Design review of a nanobody against bacterial 8-oxo-dGTP diphosphatase

The target is a bacterial 8-oxo-dGTP diphosphatase: MITVVAAIIRQDNTILLTRRKQGQWLAGYWEFPGSKLEDVETLQACLEREIHEELRLTVQAGDVVSTNIHTYDHATIRLVALETTIKEGSPVLTVHDDMAWVPVSRLLNYQLAPADIPVAQMLADR

The starting nanobody, numbered sequentially rather than by an antibody scheme, is: QVQLVESGGGLVQAGGSLTLSCVASGRISSEYLMGWFRQAPGKEREFVAAIRWSDGSTNYADSVKGRFTISRDDAKNTVYLQMNSLKPEETAVYYCAAALIFGSGSGVFVEEYWGQGTQVTVSS

Here is the predicted structure of the unmutated complex.
């Protein structure tokens, strides 16, 4: 089973989305920033490390917002979304080509990576 | 396992057209993306186009939008790339690829398969 963490980074009543660069799969799609969990990391440590690397933000990971299990012929994926608070800094894009602070009600107006759609739906439905 | 076999490459004059085909052997899960990458000599491999198997939704690199069209034939497990108005700088080896991807940051791959590539040469 592969675990992926995704950061729900809030600022006021908005959530950060980032856009995938040209040259890779899903170029131009929007996503919650995140990473694959490495062998010995906690979910929180993985998320905090990745957000610092990708966005130059110091964040504190909080509670699990959702867990989604995706089962395929050859793999099982667990996507874990975590509440995330900015402690220091402002986002600087290092691997993405755009970002947006998006009200929860408008998340589904973006062309989201398919795996992130259920997370956005759950956030919008509360 | 999935094996991918490309065909349709060749020599074409600038402004011309080619159609690439990619036949997949083995089972393609509905959640797979299938698509095309290209690699020009001395350059990094770059994304061209993809189609999601489940719903046929498409995604194109900005440099090819409006000129290239990706499509599929479910019955034949085949993906096509129609390339129109070709430019000399599009000379490259074109690779068919299939992937099961969870998008996050720089990309989280579950599985990825590549064809051996087909040469496309666009002469001026």
């Amino acid at each position: 089973m592969i675990t992926v963490v995704a950061a729900i980074i809030r600022q006021d009543n908005t959530i950060l989305l980032t856009r995938r660069k040209q040259g890779q799969w899903l170029a131009g799609y929007w996503e919650f920033p995140g990473s694959k969990l490495e062998d010995v990391e906690t979910l929180q440590a993985c998320l905090e490390r990745e957000i610092h690397e990708e966005l130059r933000l110091t964040v504190q990971a909080g509670d699990v917002v959702s867990t989604n299990i995706h089962t395929y012929d050859h793999a099982t994926i667990r996507l874990v979304a975590l509440e995330t608070t900015i402690k220091e800094g402002s986002p600087v894009l290092t691997v993405h080509d755009d970002m947006a602070w998006v009200p929860v009600s408008r998340l589904l107006n973006y062309q989201l990576a398919p795996a992130d759609i259920p997370v956005a739906q759950m956030l919008a439905d509360r | 396992q999935v094996q991918l076999v490309e065909s349709g490459g060749g020599l074409v004059q600038a402004g011309g057209s080619l159609t690439l085909s990619c036949v997949a052997s083995g089972r393609i899960s509905s959640e797979y993306l299938m698509g095309w990458f290209r690699q020009a000599p001395g350059k990094e491999r770059e994304f061209v186009a993809a189609i999601r198997w489940s719903d046929g939704s498409t995604n194109y690199a900005d440099s090819v939008k409006g000129r290239f069209t990706i499509s599929r034939d479910d019955a034949k497990n085949t993906v096509y790339l129609q390339m129109n108005s070709l430019k000399p700088e599009e000379t490259a080896v074109y690779y068919c690829a299939a992937a099961l991807i969870f998008g996050s940051g720089s990309g989280v791959f579950v599985e990825e398969y590549w064809g051996q590539g087909t040469q496309v040469t666009v002469s001026s």

All structures and binding effects described here are predicted by computation, and none is measured in a laboratory.

In round 1, consider the binder edits S29->R, F109->L and E111->Y, which together are predicted to worsen binding greatly. In the starting design, CDR3 residues F109 and E111 lie against target W25 and H74 respectively, while S29 in CDR1 has no stable contact. The variant cannot be placed reliably on the target. Losing an aromatic partner for target W25 may matter, but no edit is isolated. The starting design remains the parent sequence.

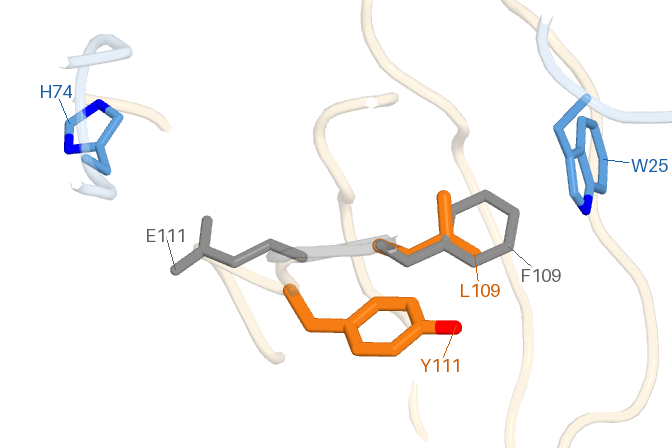
F109->L and E111->Y beside target W25 and H74, with old side chains in gray, new ones in orange and target residues in blue. The close-ups each come from a single predicted structure, whose polar contacts are dashed; the text follows the consensus of the predictions, so the two can differ.

For round 2, my guess from the modelling is that G35->N in CDR1 weakens binding. The glycine only grazes target W25, whereas asparagine presses against it. Binder L33 loses its own contact with that tryptophan, and binder F47 loses a backbone hydrogen bond to target G23. A polar side chain here may crowd the indole ring and disturb its neighbours. The edit is dropped.

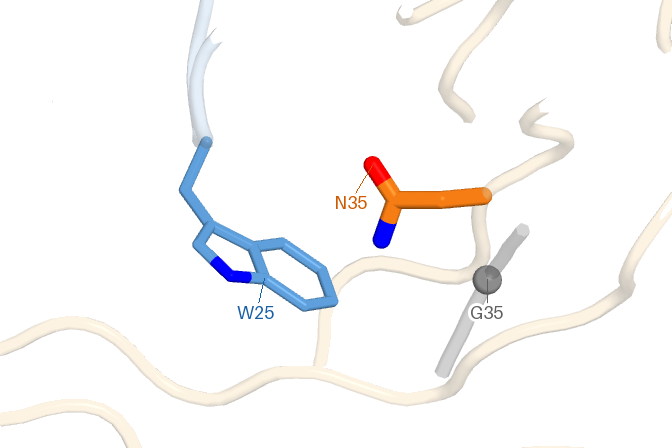
G35->N beside target W25.

Round 3 enters N59->W in CDR2; relative to the parent sequence, predicted binding improves. The asparagine hydrogen-bonds to the backbone of target A27 and touches Y29. Tryptophan gives up that bond but spans target L26, Y29 and P114, a largely nonpolar patch suited to a broad ring. Binder Y60 and K65 gain hydrogen bonds to target Y29 and Q111, and binder F47 trades target G23 and Q24 for L26. The gains appear to outweigh the losses, and the edit is carried forward.

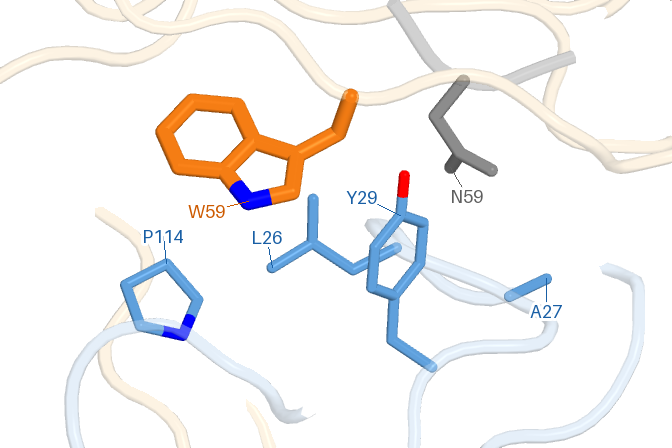
N59->W with target L26, A27, Y29 and P114.

In round 4, the S30->R, I101->M and S104->A variant is predicted to bind about as well as the parent sequence. Position 30 in CDR1 makes no lasting contact with either residue. In CDR3, methionine rests on target W25 as isoleucine does, one hydrophobic side chain standing in for another. Alanine removes the serine's hydrogen bond to target D116, which suggests that the bond is worth little here or that its loss is offset. None of the edits is kept.

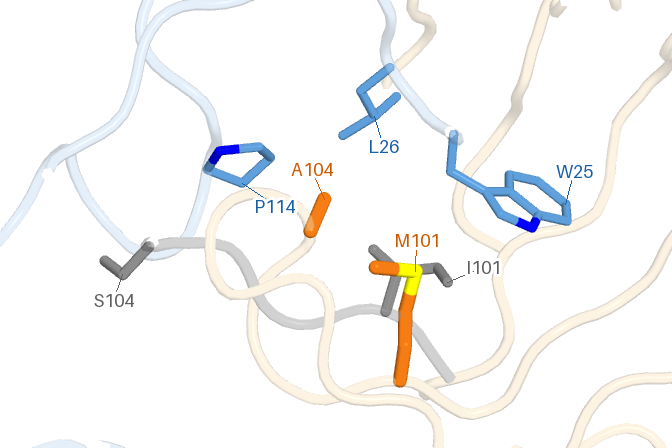
S104->A and I101->M with target W25, L26 and P114, the old binder laid onto the new pose.

The round 5 variant, with L33->F, G107->Y and V110->T, is seemingly a stronger binder when modelled with the target. Position 33 in CDR1 keeps its contact with target W25 and exchanges L26 for P114. In CDR3, Y107 lies against target R20, which the glycine hardly reaches, and T110 brushes target I2 where valine has no stable contact. Aromatic rings pack well on proline and arginine, so the two new rings are plausible contributors, although their effects are not separated. All three edits join the parent sequence.

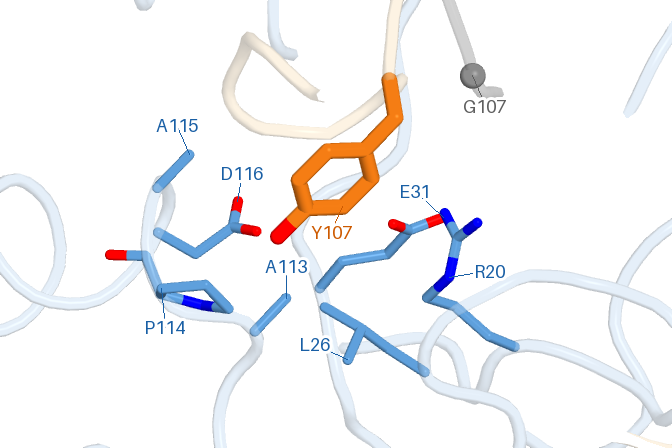
G107->Y with target R20, L26, E31 and A113 through D116.

In round 6, consider R52->Y, F109->H and E111->D, which together are expected to worsen binding. Position 52 in CDR2 swaps a glancing contact with target P114 for one with Y72, and position 111 stays unengaged. The clearest change is at binder position 109, where the smaller, more polar histidine loses the phenylalanine's packing on target W25. That loss may contribute, but this round cannot assign the blame. The parent sequence stands.

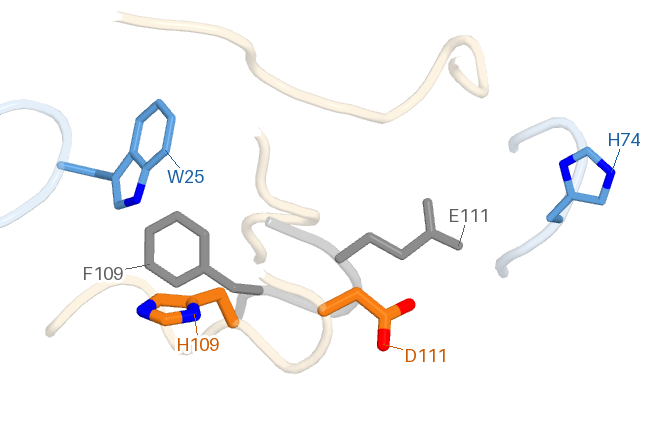
F109->H and E111->D with target W25 and H74.

For round 7, my reading of the prediction is that W59->N, L100->G and E111->D weaken binding sharply. N59 recovers its bond to the backbone of target A27 but gives up the tryptophan's contacts with L26 and P114. Binder D111 now touches target H74 and sits near the like charge of D73. In CDR3, L100 has no steady contact to lose and G100 only grazes target Y72, so any cost there might come from a more flexible loop. The edits are discarded.

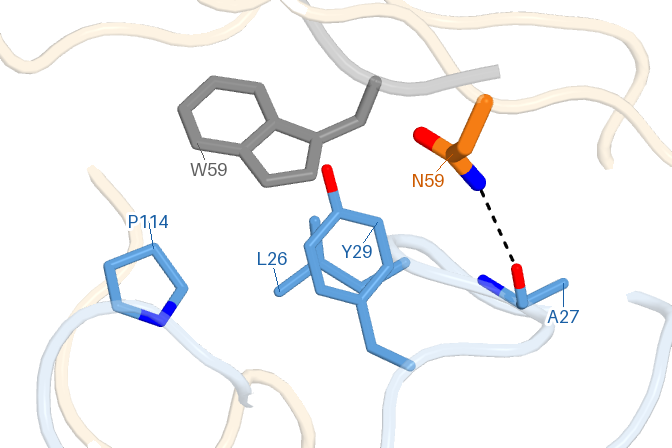
W59->N with target L26, A27, Y29 and P114.

Round 8 enters A97->I, S106->N and T110->I, all in CDR3; against the parent sequence, computed binding deteriorates severely. N106 replaces a contact on target S35 with hydrogen bonds to G34, E50 and E54, and binder I110 reaches target Y72, A75 and I77. I97 touches target W25 as alanine does, but the hydrogen bond from binder E112 to that tryptophan disappears. The branched isoleucine may crowd W25, at a cost that the added contacts do not repay. Nothing is carried forward.

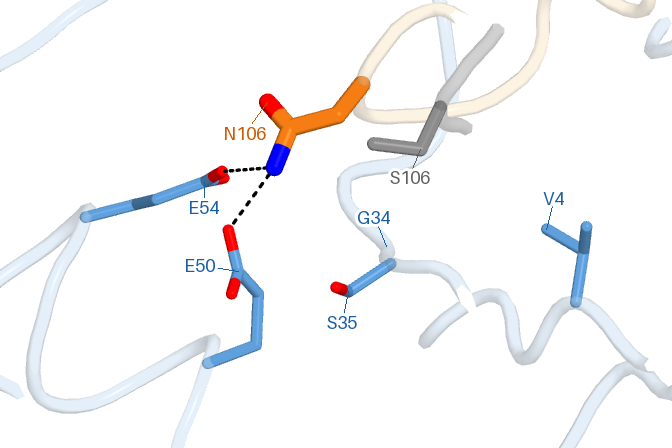
S106->N with target V4, G34, S35, E50 and E54.

In round 9, the variant with R52->Y alone is predicted to bind the target less well. Arginine makes marginal contact with target P114, and tyrosine finds no stable partner. So small a change in contacts does not explain the result, though the result suggests that this edit could account for the decline in round 6. The parent sequence keeps R52.

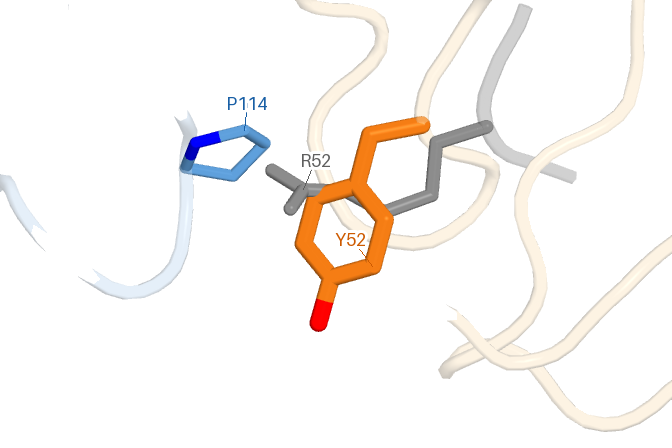
R52->Y beside target P114.

The round 10 variant, with E111->D alone, is seemingly no different as a binder in the modelled complex. Neither acid holds a steady contact with the target, which fits a neutral result for shortening the side chain while keeping its charge. Binder Y107 moves from target R20 to W25 with no evident net effect. The edit is not adopted.

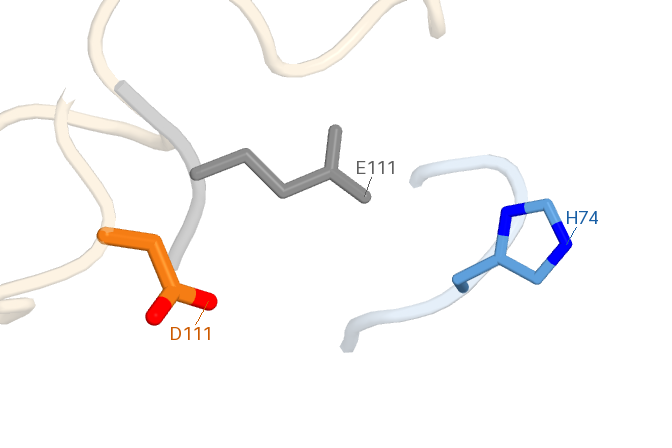
E111->D beside target H74.

In round 11, consider R52->Y, W59->N and E111->D, which together are predicted to improve binding. The binder shifts on the target. Y52 now packs against target P114, while N59 hydrogen-bonds to the backbone of target W25 and A27 and touches Y29. Position 111, previously unengaged, bonds to the backbone of target D73 and H74 and to the H74 side chain, despite the nearby negative charge of D73.

From this same parent sequence, R52->Y alone is unfavorable, E111->D alone is neutral, and W59->N with E111->D fares very badly alongside L100->G. The benefit therefore seems to depend on the combination. One interpretation is that removing the bulky W59 frees target P114 for Y52 and allows a pose in which the short aspartate finds partners. All three edits pass into the parent sequence.

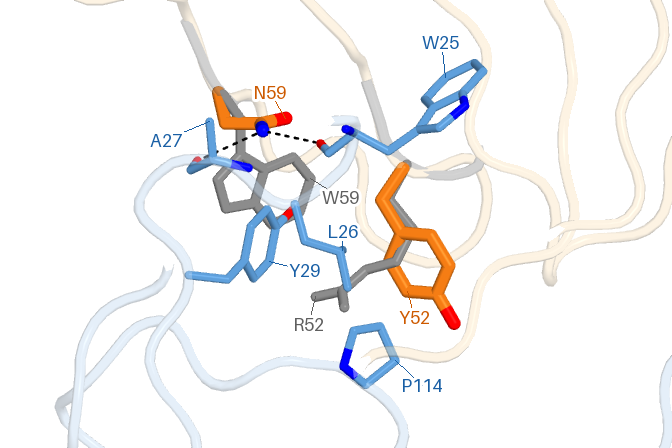
W59->N and R52->Y with target W25, L26, A27, Y29 and P114, the old binder laid onto the new pose.

For round 12, my guess from the computation is that F33->M, G35->K and T58->R weaken binding greatly. In the parent sequence, F33 touches target W25, L26, Y29 and P114, G35 sits at the edge of target W25, and T58 in CDR2 bonds through its backbone to target Q111. The variant has no trustworthy pose to inspect. A lack of room for lysine at position 35 would agree with round 2, but losing the ring at 33 may also matter. The edits are dropped.

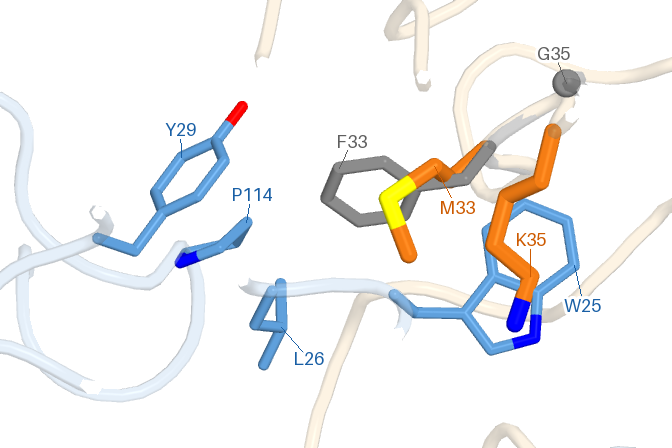
F33->M and G35->K with target W25, L26, Y29 and P114, the variant laid onto the earlier design's pose.

Round 13 enters Y32->F, G35->L and G105->E; relative to the parent sequence, predicted binding falls steeply. Again the complex is too uncertain to read, so only the old contacts offer clues. Phenylalanine lacks the hydroxyl with which Y32 in CDR1 can bond to target D73, and leucine adds bulk beside target W25. G105 in CDR3 bonds through its backbone to target R20, E31 and G34, where a glutamate could be both cramped and repelled by target E31. The parent sequence is unchanged.

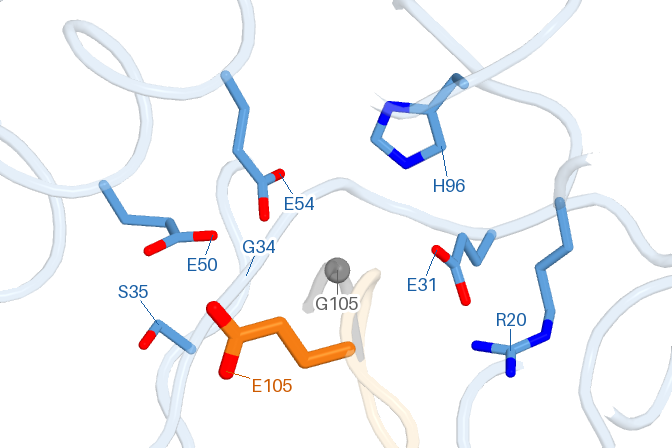
G105->E with target R20, E31, G34, S35, E50, E54 and H96.

In round 14, the T58->I, F102->L and F109->L variant is expected to bind the target more weakly. I58 keeps the backbone bond to target Q111. In CDR3, L102 retains target Y72, I77 and A115 but no longer reaches V4 or L79, and binder L109 loses the phenylalanine's whole footing on target Y72, H74, A75 and I77. Leucine seems too small to replace a ring on this surface, though the two sites are not tested separately. The edits are not kept.

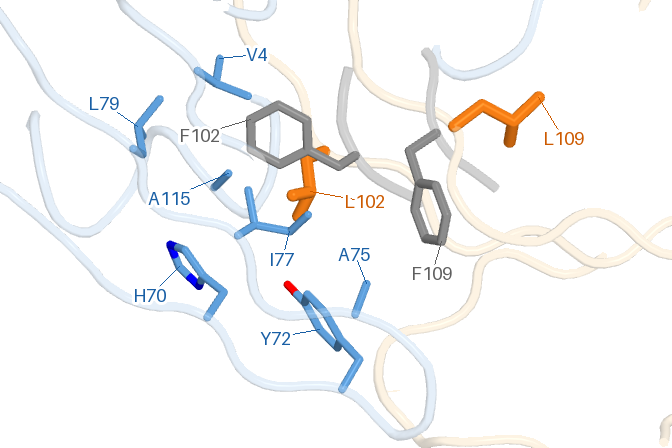
F102->L and F109->L with target V4, H70, Y72, A75, I77, L79 and A115.

The round 15 variant, with A99->Y, G105->K and D111->F in CDR3, appears in modelling to be a much weaker binder. No dependable pose emerges, and each edit has a possible cost. Tyrosine puts a large ring where alanine fits against target W25, lysine adds a long side chain where the glycine backbone approaches the target closely, and phenylalanine cannot make the aspartate's hydrogen bonds to target D73 and H74. The parent sequence stays.

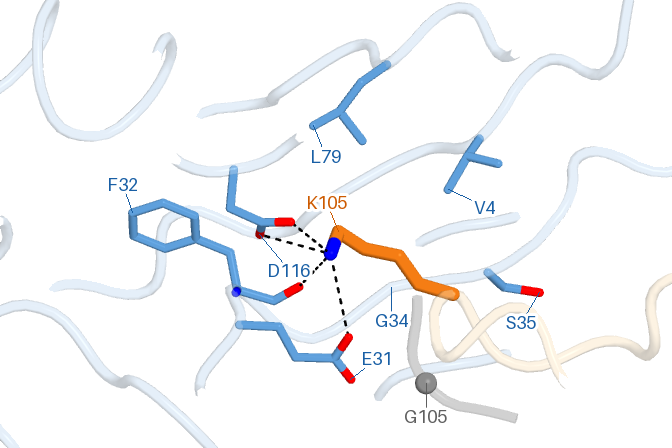
G105->K with target V4, E31, F32, G34, S35, L79 and D116.

In round 16, consider Y32->L, L100->F and G105->L, which together are predicted to make binding far worse. L32 loses the hydrogen bond to target D73, while F100 rests on target Y72 as leucine does. L105 keeps backbone bonds to target R20 and E31, but it presses on target P33 and G34 and loses the bond to G34. Its neighbours S104 and S106 lose bonds to target S35 and E54, although S106 gains one to target E50. A side chain at 105 may displace this stretch of the loop. The edits are discarded.

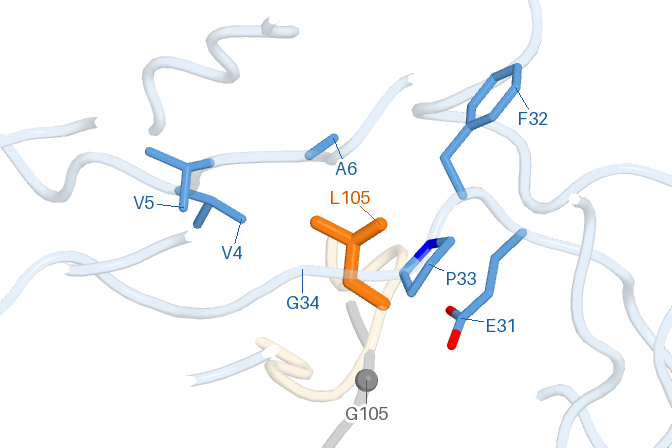
G105->L with target V4, V5, A6 and E31 through G34.

For round 17, my reading of the model is that F102->Y, F109->Y and E112->L weaken binding greatly. Both tyrosines keep most of the earlier packing, though Y102 trades target V4 for H70 and Y109 loses target H74. L112 touches target W25 but cannot hydrogen-bond to it as glutamate does, and binder S104 and G105 lose bonds to the backbone of target S35 and G34 while other bonds form nearby. The lost W25 bond echoes round 8, but placing hydroxyls against a nonpolar surface could also be costly. None of the edits is adopted.

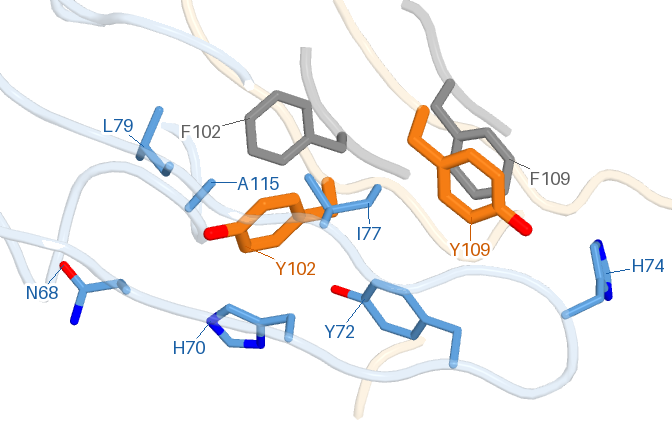
F102->Y and F109->Y with target N68, H70, Y72, H74, I77, L79 and A115.

The best design overall is the one from round 11: QVQLVESGGGLVQAGGSLTLSCVASGRISSEYFMGWFRQAPGKEREFVAAIYWSDGSTNYADSVKGRFTISRDDAKNTVYLQMNSLKPEETAVYYCAAALIFGSGSYVFTDEYWGQGTQVTVSS

It differs from the start by L33->F, R52->Y, G107->Y, V110->T and E111->D, with position 59 back at asparagine. It is predicted to bind far better than the starting design, and its interface is modelled with confidence.

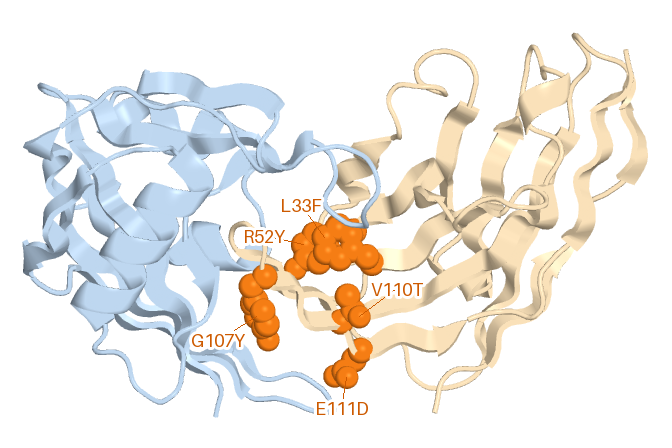
The whole final complex, with the target in pale blue, the binder in pale orange and the side chains that differ from the start as orange spheres.

The predictions favor a binder that encloses target W25 with hydrophobic side chains at F33, F37, F47 and I101, small residues at G35, A50, A97 and A99, and a hydrogen bond from E112. They favor phenylalanines at binder positions 102 and 109 against the surface around target Y72 and I77, and glycine at 105, whose backbone bonds to target R20, E31 and G34. In the final pose, the ring of binder Y107 covers target I2, V4 and K36, and binder Y32 bonds to target D73. Binder Y52, N59 and D111 are favored as a set, with a ring on target P114 and short polar side chains bonding to the target's backbone.

The predictions argue against larger residues at binder positions 35, 97, 99 and 105, against replacing F102 or F109, and against removing the hydrogen-bonding groups of Y32 and E112. Of these cautions, only the one at position 35 rests on a single edit, and the rest are inferred from combinations. Extra contacts alone do not ensure better predicted binding, and Y52 is disfavored when introduced without its partners.